# Changing a nanobody against a YgjP-like metallopeptidase domain-containing protein

The target, a YgjP-like metallopeptidase domain-containing protein: MEEARRAPAPFLWREGEPLPVLGEPLRIVLSPALAGVRRLEQSIEVGLPAALSPTHLRSAVLGWLRTEARRIFLERVALFAPRLGVSAPDLKLSNARTQWGSCNARGRVLLNWRLVHLPLTLVDYVVTHELAHLRELNHSPRFWALVGSVYPAYVSARRELERLGRQLPEV

The starting nanobody, numbered sequentially along its chain: EVQLVESGGGLVQTGDSLRLSCAASGSTFSIQAMAWFRQAPGKQRELVARVTSGGITDYADFAKVRFTISRDTAKQTVYLQMSSLRPEDTAVYYCAVQILFGYYWGQGTQVTVSS

Co-folded model of the target and the binder:
């Protein structure tokens, strides 16, 4: 079997459609009696009226995804910052189309909310990478030694993200 | 990266049954859905059947009665059971997997139904 060719697949905003969250497909389920959006083991329940358009569903789910992204990223930053010998920085979500994260010289860390679609191991790599910039701004050997001390599998994680990084989801 | 291994195509006669299979490997991401598409000469590629990770199936109208898609999650394998085959079903059948927001395609397997 040769390498499978990739083609874009627009996300169908409808009940039953699998939405990737932390690398797992969650089935969208409408639950009109529910207030808000709730994650279950294999689904997300969305509390919207039965007569909704795809635009309403998209807005509710994207709002929930950004809230979940912030919650998850703060949790992972709190876990990894002490392991890197840094204090947890001010964290902001990014809507960038070309990068997963950034850190500037003043120590502001931005993480792309779309990371919430990826497996937690890759989220953790990006978190580790950007937190390491609080100590080493450049991608020097010292920077990579620091990253490797906390995330030994960074070479494979970096390779996978490079494979993905030019094609951020439009969702 | 994902690799797809298709099997089960061939030459059969009108009325025969045929089972296609496709195994996926090498992906670090969970597969959102698995599907079969087909393409007859000179025609556009069209969906035959799709099964989501949650077991929800979609069939093209021509496939609803005669074809069954199923998935073995443990083996990351999708099957298409085709029955009551007709010459109009002659096409290259492609396995596809949906990962994140993209389809990854197999190389296709030829199904030829003679009268």

All structures and binding outcomes here come from computation, not from measurement.

## Trial 1: S to R at position 53, F to W at position 101

Relative to the running best, here the starting design, these changes are predicted to disfavor complex formation. Binder S53 in CDR2 rests on target P25, while F101 in CDR3 sits among target F11, P20, H117, P169 and V171. The larger tryptophan may crowd this mostly nonpolar pocket, but the variant has no reliable pose, and either change could be responsible.

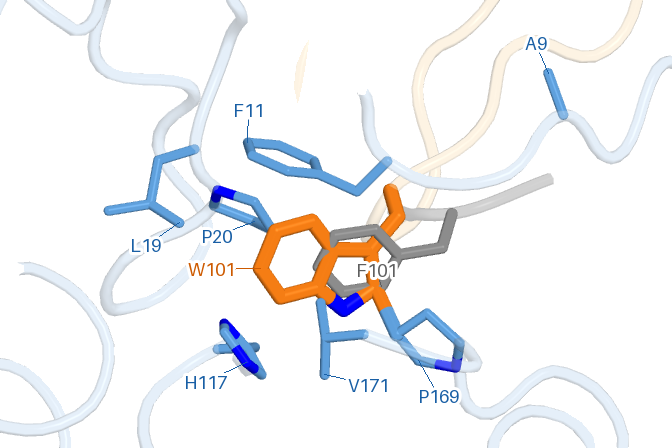
F to W at position 101, old side chain gray and new orange, with target residues including F11, P20 and H117 in blue. The close-ups each come from a single predicted structure, whose polar contacts are dashed; the text goes by what most predictions agree on, which may be fewer bonds.

## Trial 2: D to Q at position 58, Y to H at position 104

This pair is predicted to underperform the running best. Binder D58 in CDR2 forms a salt bridge with target R14, and Y104 in CDR3 lies against target R6 and hydrogen-bonds to it. Neutral glutamine and the smaller histidine may suit these arginines less well, though the variant's placement is uncertain.

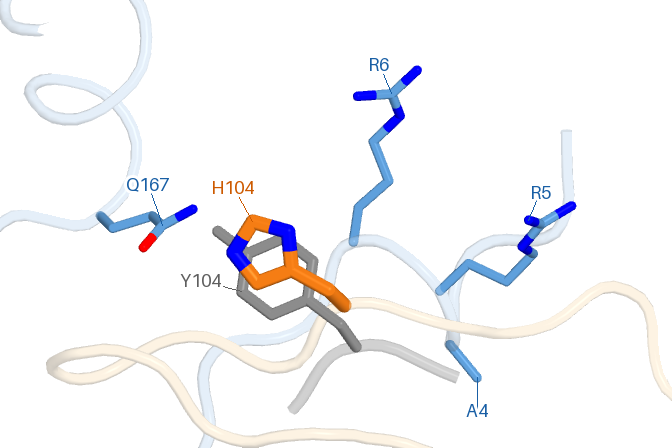
Y to H at position 104, with target A4, R5, R6 and Q167.

## Trial 3: F to T at position 29, S to R at position 30

Predicted affinity increases over the running best, and both CDR1 changes are carried forward. Binder F29 contacts target P119, L122, E160 and L164, whereas T29 only grazes target P25. Binder S30 hydrogen-bonds to target E24 and the G23 backbone, whereas R30 lies against target P119.

Binder Q32 also gains a hydrogen bond to the backbone of target P18. The loop may settle better despite the lost contacts, but neither change can be credited alone.

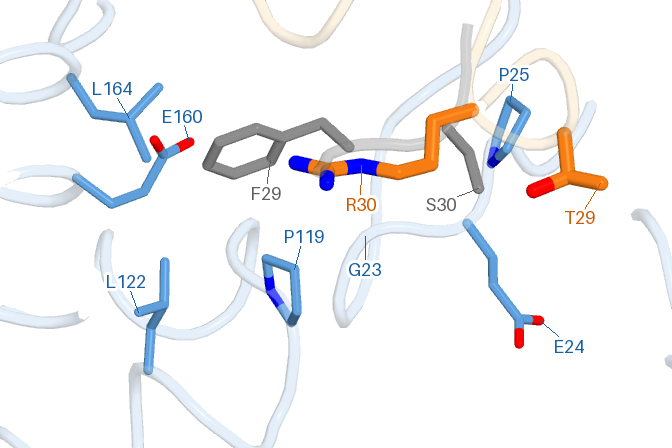
F to T at position 29 and S to R at position 30, with target G23, E24, P25 and P119.

## Trial 4: G to L at position 102

Relative to the running best, this change is predicted to favor complex formation, and it is kept. Binder G102 in CDR3 only brushes target A7, P8, A9 and Q167, while L102 rests against target L164. That nonpolar contact may help, but the benefit could instead come from replacing flexible glycine, which should reduce the cost of ordering the loop.

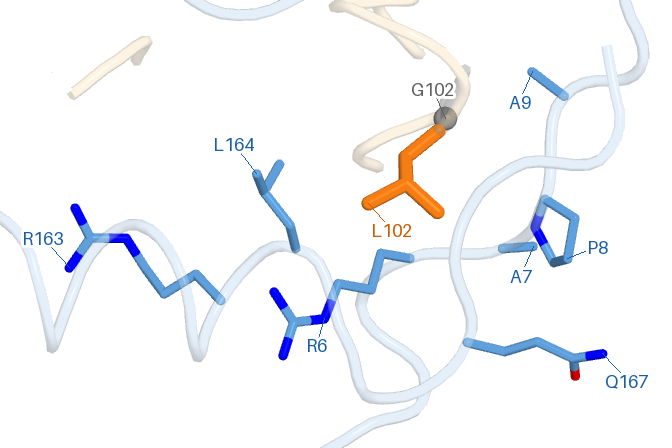
G to L at position 102, with target P8, L164 and Q167.

## Trial 5: L to I at position 100

This variant roughly matches the running best in the predictions and is not kept. Binder L100 in CDR3 touches target P20, H117, L118 and L164, of which I100 retains only L118. Equal size and similar nonpolar character may matter more here than the exact contacts.

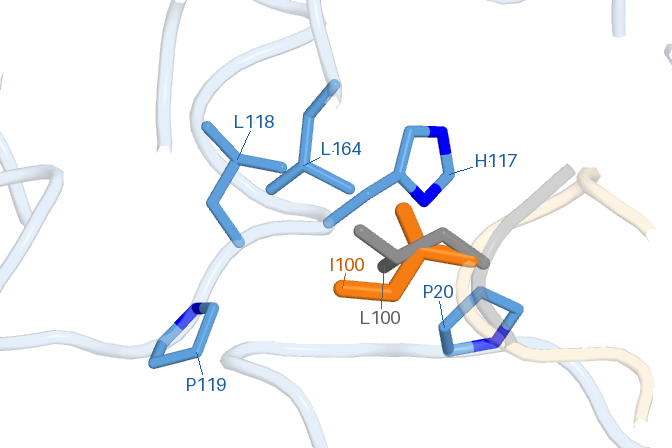
L to I at position 100, with target P20, H117, L118 and L164.

## Trial 6: Y to S at position 104

Predicted affinity stays near that of the running best, which remains in place. Binder Y104 lies against target R6, while S104 scarcely reaches target R5 and R6. Binder F101 adds a contact with target L19. Either the ring at position 104 contributes little, or that gain offsets its loss.

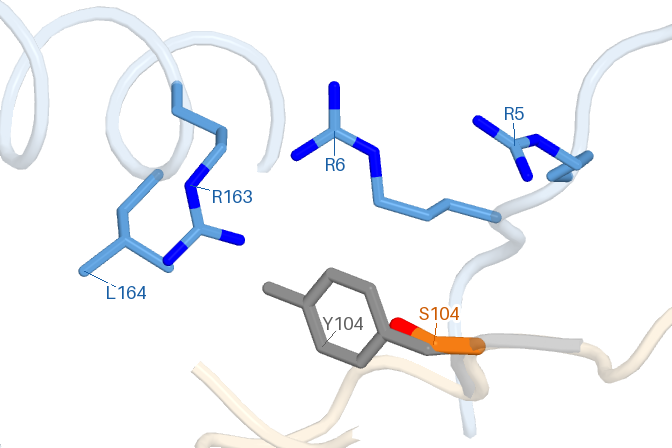
Y to S at position 104, with target R5 and R6.

## Trial 7: I to D at position 56, F to W at position 101

Relative to the running best, these changes are predicted to strongly disfavor complex formation. Binder I56 in CDR2 covers target G16, and F101 occupies the pocket around target F11. No dependable pose emerges for the variant. Tryptophan again accompanies a loss, suggesting crowding, although aspartate could also be repelled by target E15 and E17.

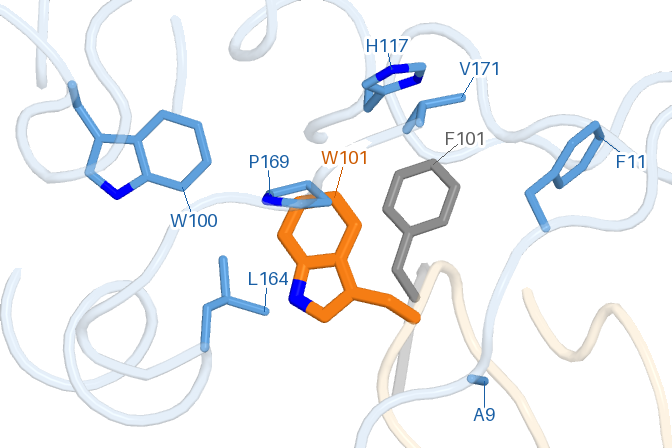
F to W at position 101, overlaid on the earlier design's pose, with target F11, H117, P169 and V171.

## Trial 8: R to L at position 50, T to I at position 52

This CDR2 pair is predicted to fall far below the running best. Binder R50 forms a salt bridge with target E17, despite sitting near the like-charged target R14. Binder L50 meets target P18 instead, while I52 keeps threonine's contact with target P18 and adds P25.

The binder shifts: its R30, F37 and L47 gain contacts with target L164, L12 and R14, respectively, while its Q32, I56 and Q98 lose packing against target P18, G16 and A9. The salt bridge may help position the nanobody in a way that nonpolar contacts cannot.

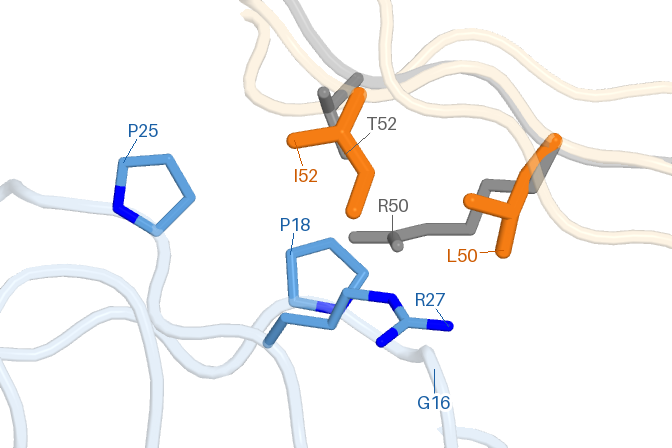
R to L at position 50 and T to I at position 52, with the old binder overlaid on the new pose beside target P18 and P25.

## Trial 9: L to S at position 102

Predicted affinity is about maintained, and the running best keeps leucine. Binder S102 gives up the contact with target L164 and only skims target R6 through A9. This suggests that the earlier gain at this position owes more to removing glycine than to leucine's packing.

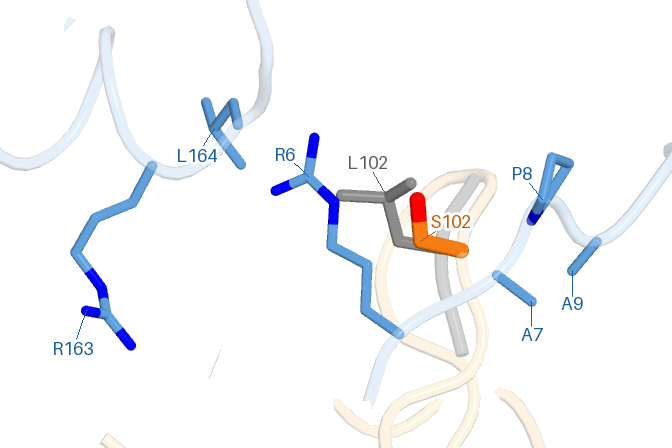
L to S at position 102, with target R6 through A9 and L164.

## Trial 10: I to H at position 56, Y to P at position 103

Relative to the running best, this pair is expected to disfavor complex formation. Binder H56 trades isoleucine's contact with target G16 for a faint one with R14. In CDR3, binder Y103 lies against target A9 and makes a backbone hydrogen bond with target A7, whereas P103 simply rests on target P8.

Binder F101 also loses its backbone bond to target A9, and Y104 leaves target R6, although F101 gains target L19 and L102 gains target Q167 and L168. Proline lacks an amide hydrogen and plausibly disrupts the backbone pairing, but its effect is not isolated.

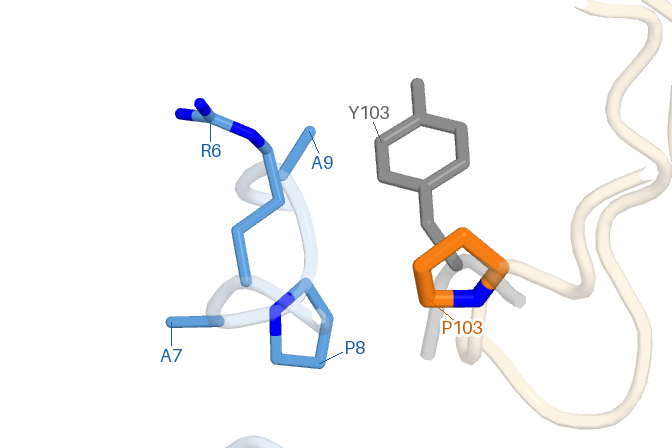
Y to P at position 103, with target R6 through A9.

## Trial 11: Q to S at position 32, F to L at position 101

These changes are predicted to underperform the running best. In CDR1, binder S32 still touches target P18 and P25 but lacks glutamine's hydrogen bond to P18 and contact with P20. Binder L101 keeps phenylalanine's contacts except for target H117.

Nearby, binder L100 exchanges target P20, H117 and L118 for G23, and binder L102 gains target Q167. The smaller side chains may leave the surface around target P20 poorly filled.

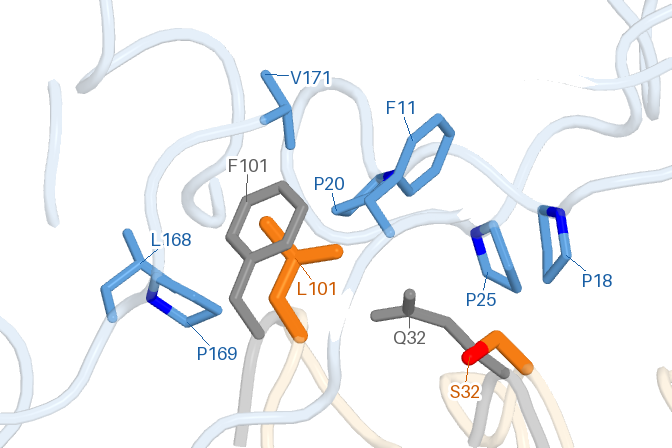
Q to S at position 32 and F to L at position 101, with target F11, P18, P20 and P25.

## Trial 12: I to T at position 31, L to M at position 100

Predicted affinity decreases sharply from the running best. Binder I31 in CDR1 hardly reaches target P25, while L100 sits against the patch around target L118. The variant cannot be placed reliably. Flexible methionine may fit that patch poorly, or I31 may support its own loop, but the contacts do not explain so large a loss.

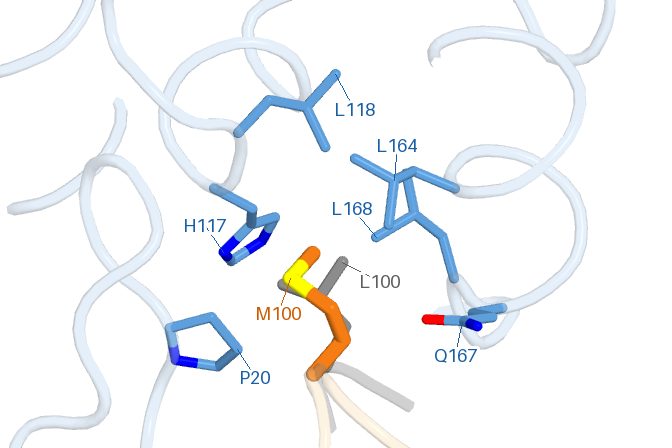
L to M at position 100, with target P20, H117, L118 and L164.

## Trial 13: R to H at position 30, L to F at position 102

Relative to the running best, this pair leaves modelled complex formation about the same and is not adopted. Binder H30 exchanges arginine's contact with target P119 for packing and a hydrogen bond at the target G23 backbone. Binder F102 meets target R6, P8 and Q167 instead of L164, and Y104 gains a hydrogen bond to target R6. The new contacts may simply balance the old.

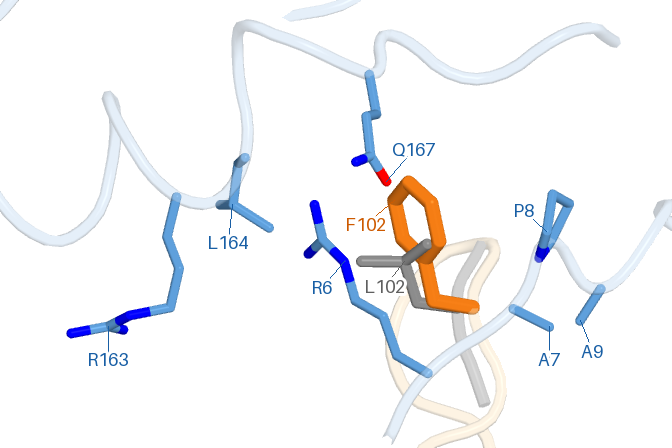
L to F at position 102, with target R6, P8, L164 and Q167.

## Trial 14: I to A at position 56, L to R at position 100

This pair is predicted to trail the running best by a wide margin. Alanine shortens the binder side chain that covers target G16, and arginine brings a charge to where binder L100 meets target P20, H117, L118 and L164. Burying that charge is probably costly, though there is no trustworthy pose to confirm it.

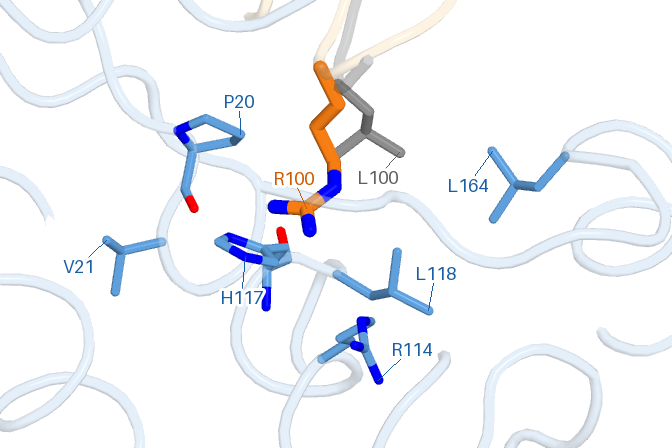
L to R at position 100, overlaid on the earlier design's pose, with target P20, R114, H117 and L118.

## Trial 15: F to V at position 101, L to V at position 102

With the running best as reference, computed affinity drops steeply. Binder F101 reaches target F11 and its pocket neighbors, and L102 reaches target L164, but the variant's contacts are uncertain. Valine may be too short for the pocket, and adjacent beta-branched residues could also alter the loop's shape.

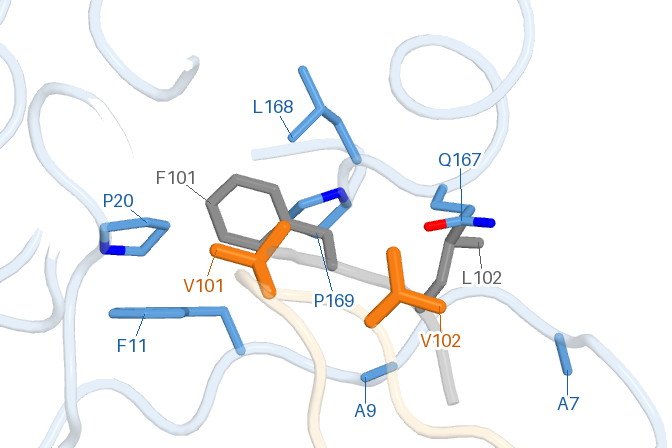
F to V at position 101 and L to V at position 102, with target F11, P20 and P169.

## Trial 16: R to P at position 30, I to D at position 31

Relative to the running best, these changes are predicted to greatly hinder complex formation. Binder R30 rests on target P119 and I31 grazes target P25, while the variant finds no convincing placement. Such modest contacts hardly explain the loss. Proline's rigidity or aspartate's charge may distort CDR1.

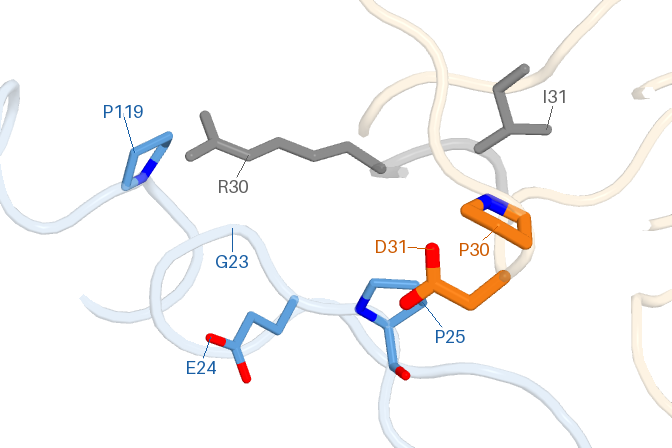
R to P at position 30 and I to D at position 31, overlaid on the earlier design's pose, with target E24, P25 and P119.

## Trial 17: S to Y at position 53

This change is predicted to roughly match the running best and is not kept. Binder S53 only brushes target P18, whereas Y53 lies against target P18, P25 and R27 and hydrogen-bonds to the backbones of P25 and R27. These additions bring no clear benefit, perhaps because stripping water from polar groups offsets them.

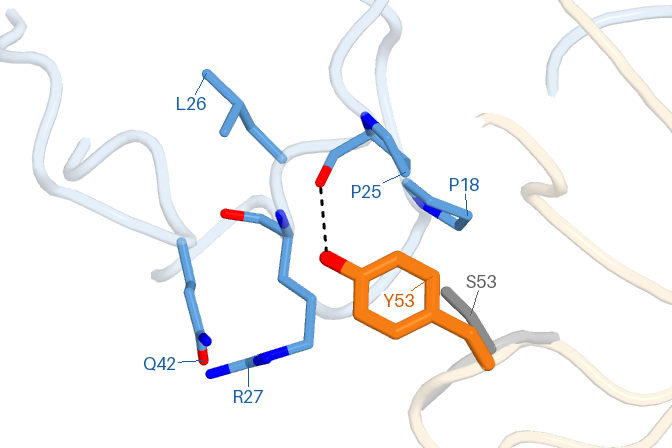
S to Y at position 53, with target P18, P25 and R27.

## Trial 18: T to S at position 52, L to F at position 100

Predicted affinity falls far below that of the running best. Binder T52 touches target P18, and L100 fits the patch around target L118. Serine removes a methyl group, and phenylalanine may be too bulky for that patch, but without a reliable pose the cause stays open.

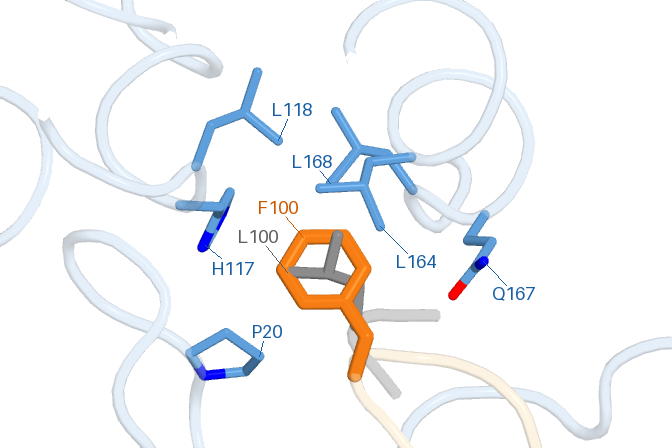
L to F at position 100, with target P20, H117, L118 and L164.

## The resulting design and what the target favors

The overall best is the design from trial 4, carrying F to T at position 29, S to R at position 30 and G to L at position 102. It is predicted to bind far better than the start, with a confidently modelled interface.

Its sequence: EVQLVESGGGLVQTGDSLRLSCAASGSTTRIQAMAWFRQAPGKQRELVARVTSGGITDYADFAKVRFTISRDTAKQTVYLQMSSLRPEDTAVYYCAVQILFLYYWGQGTQVTVSS

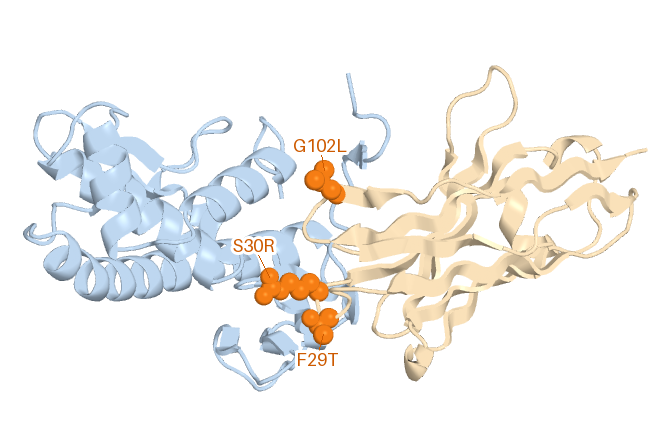
The final complex, target pale blue and binder pale orange, with side chains that differ from the start as orange spheres.

The predictions favor a nonpolar CDR3 core, with leucine or isoleucine at binder position 100 against target L118, and phenylalanine at 101 among target F11, P20, H117, P169 and V171. Binder F101, Y103 and framework W105 pair their backbones with target A9, A7 and R5. Position 102 does better with leucine than glycine, and serine serves about as well. Positions 53 and 104 accept either serine or tyrosine.

Around this core, the predictions favor binder T29 together with R30, Q32 hydrogen-bonded to target P18, and salt bridges from binder R50 and D58 to target E17 and R14.

They argue against resizing binder F101, placing methionine, arginine or phenylalanine at 100, introducing proline at 30 or 103, replacing I31 or I56, and removing either salt bridge. Each of these warnings comes from paired changes, so the blame on any single residue remains an inference.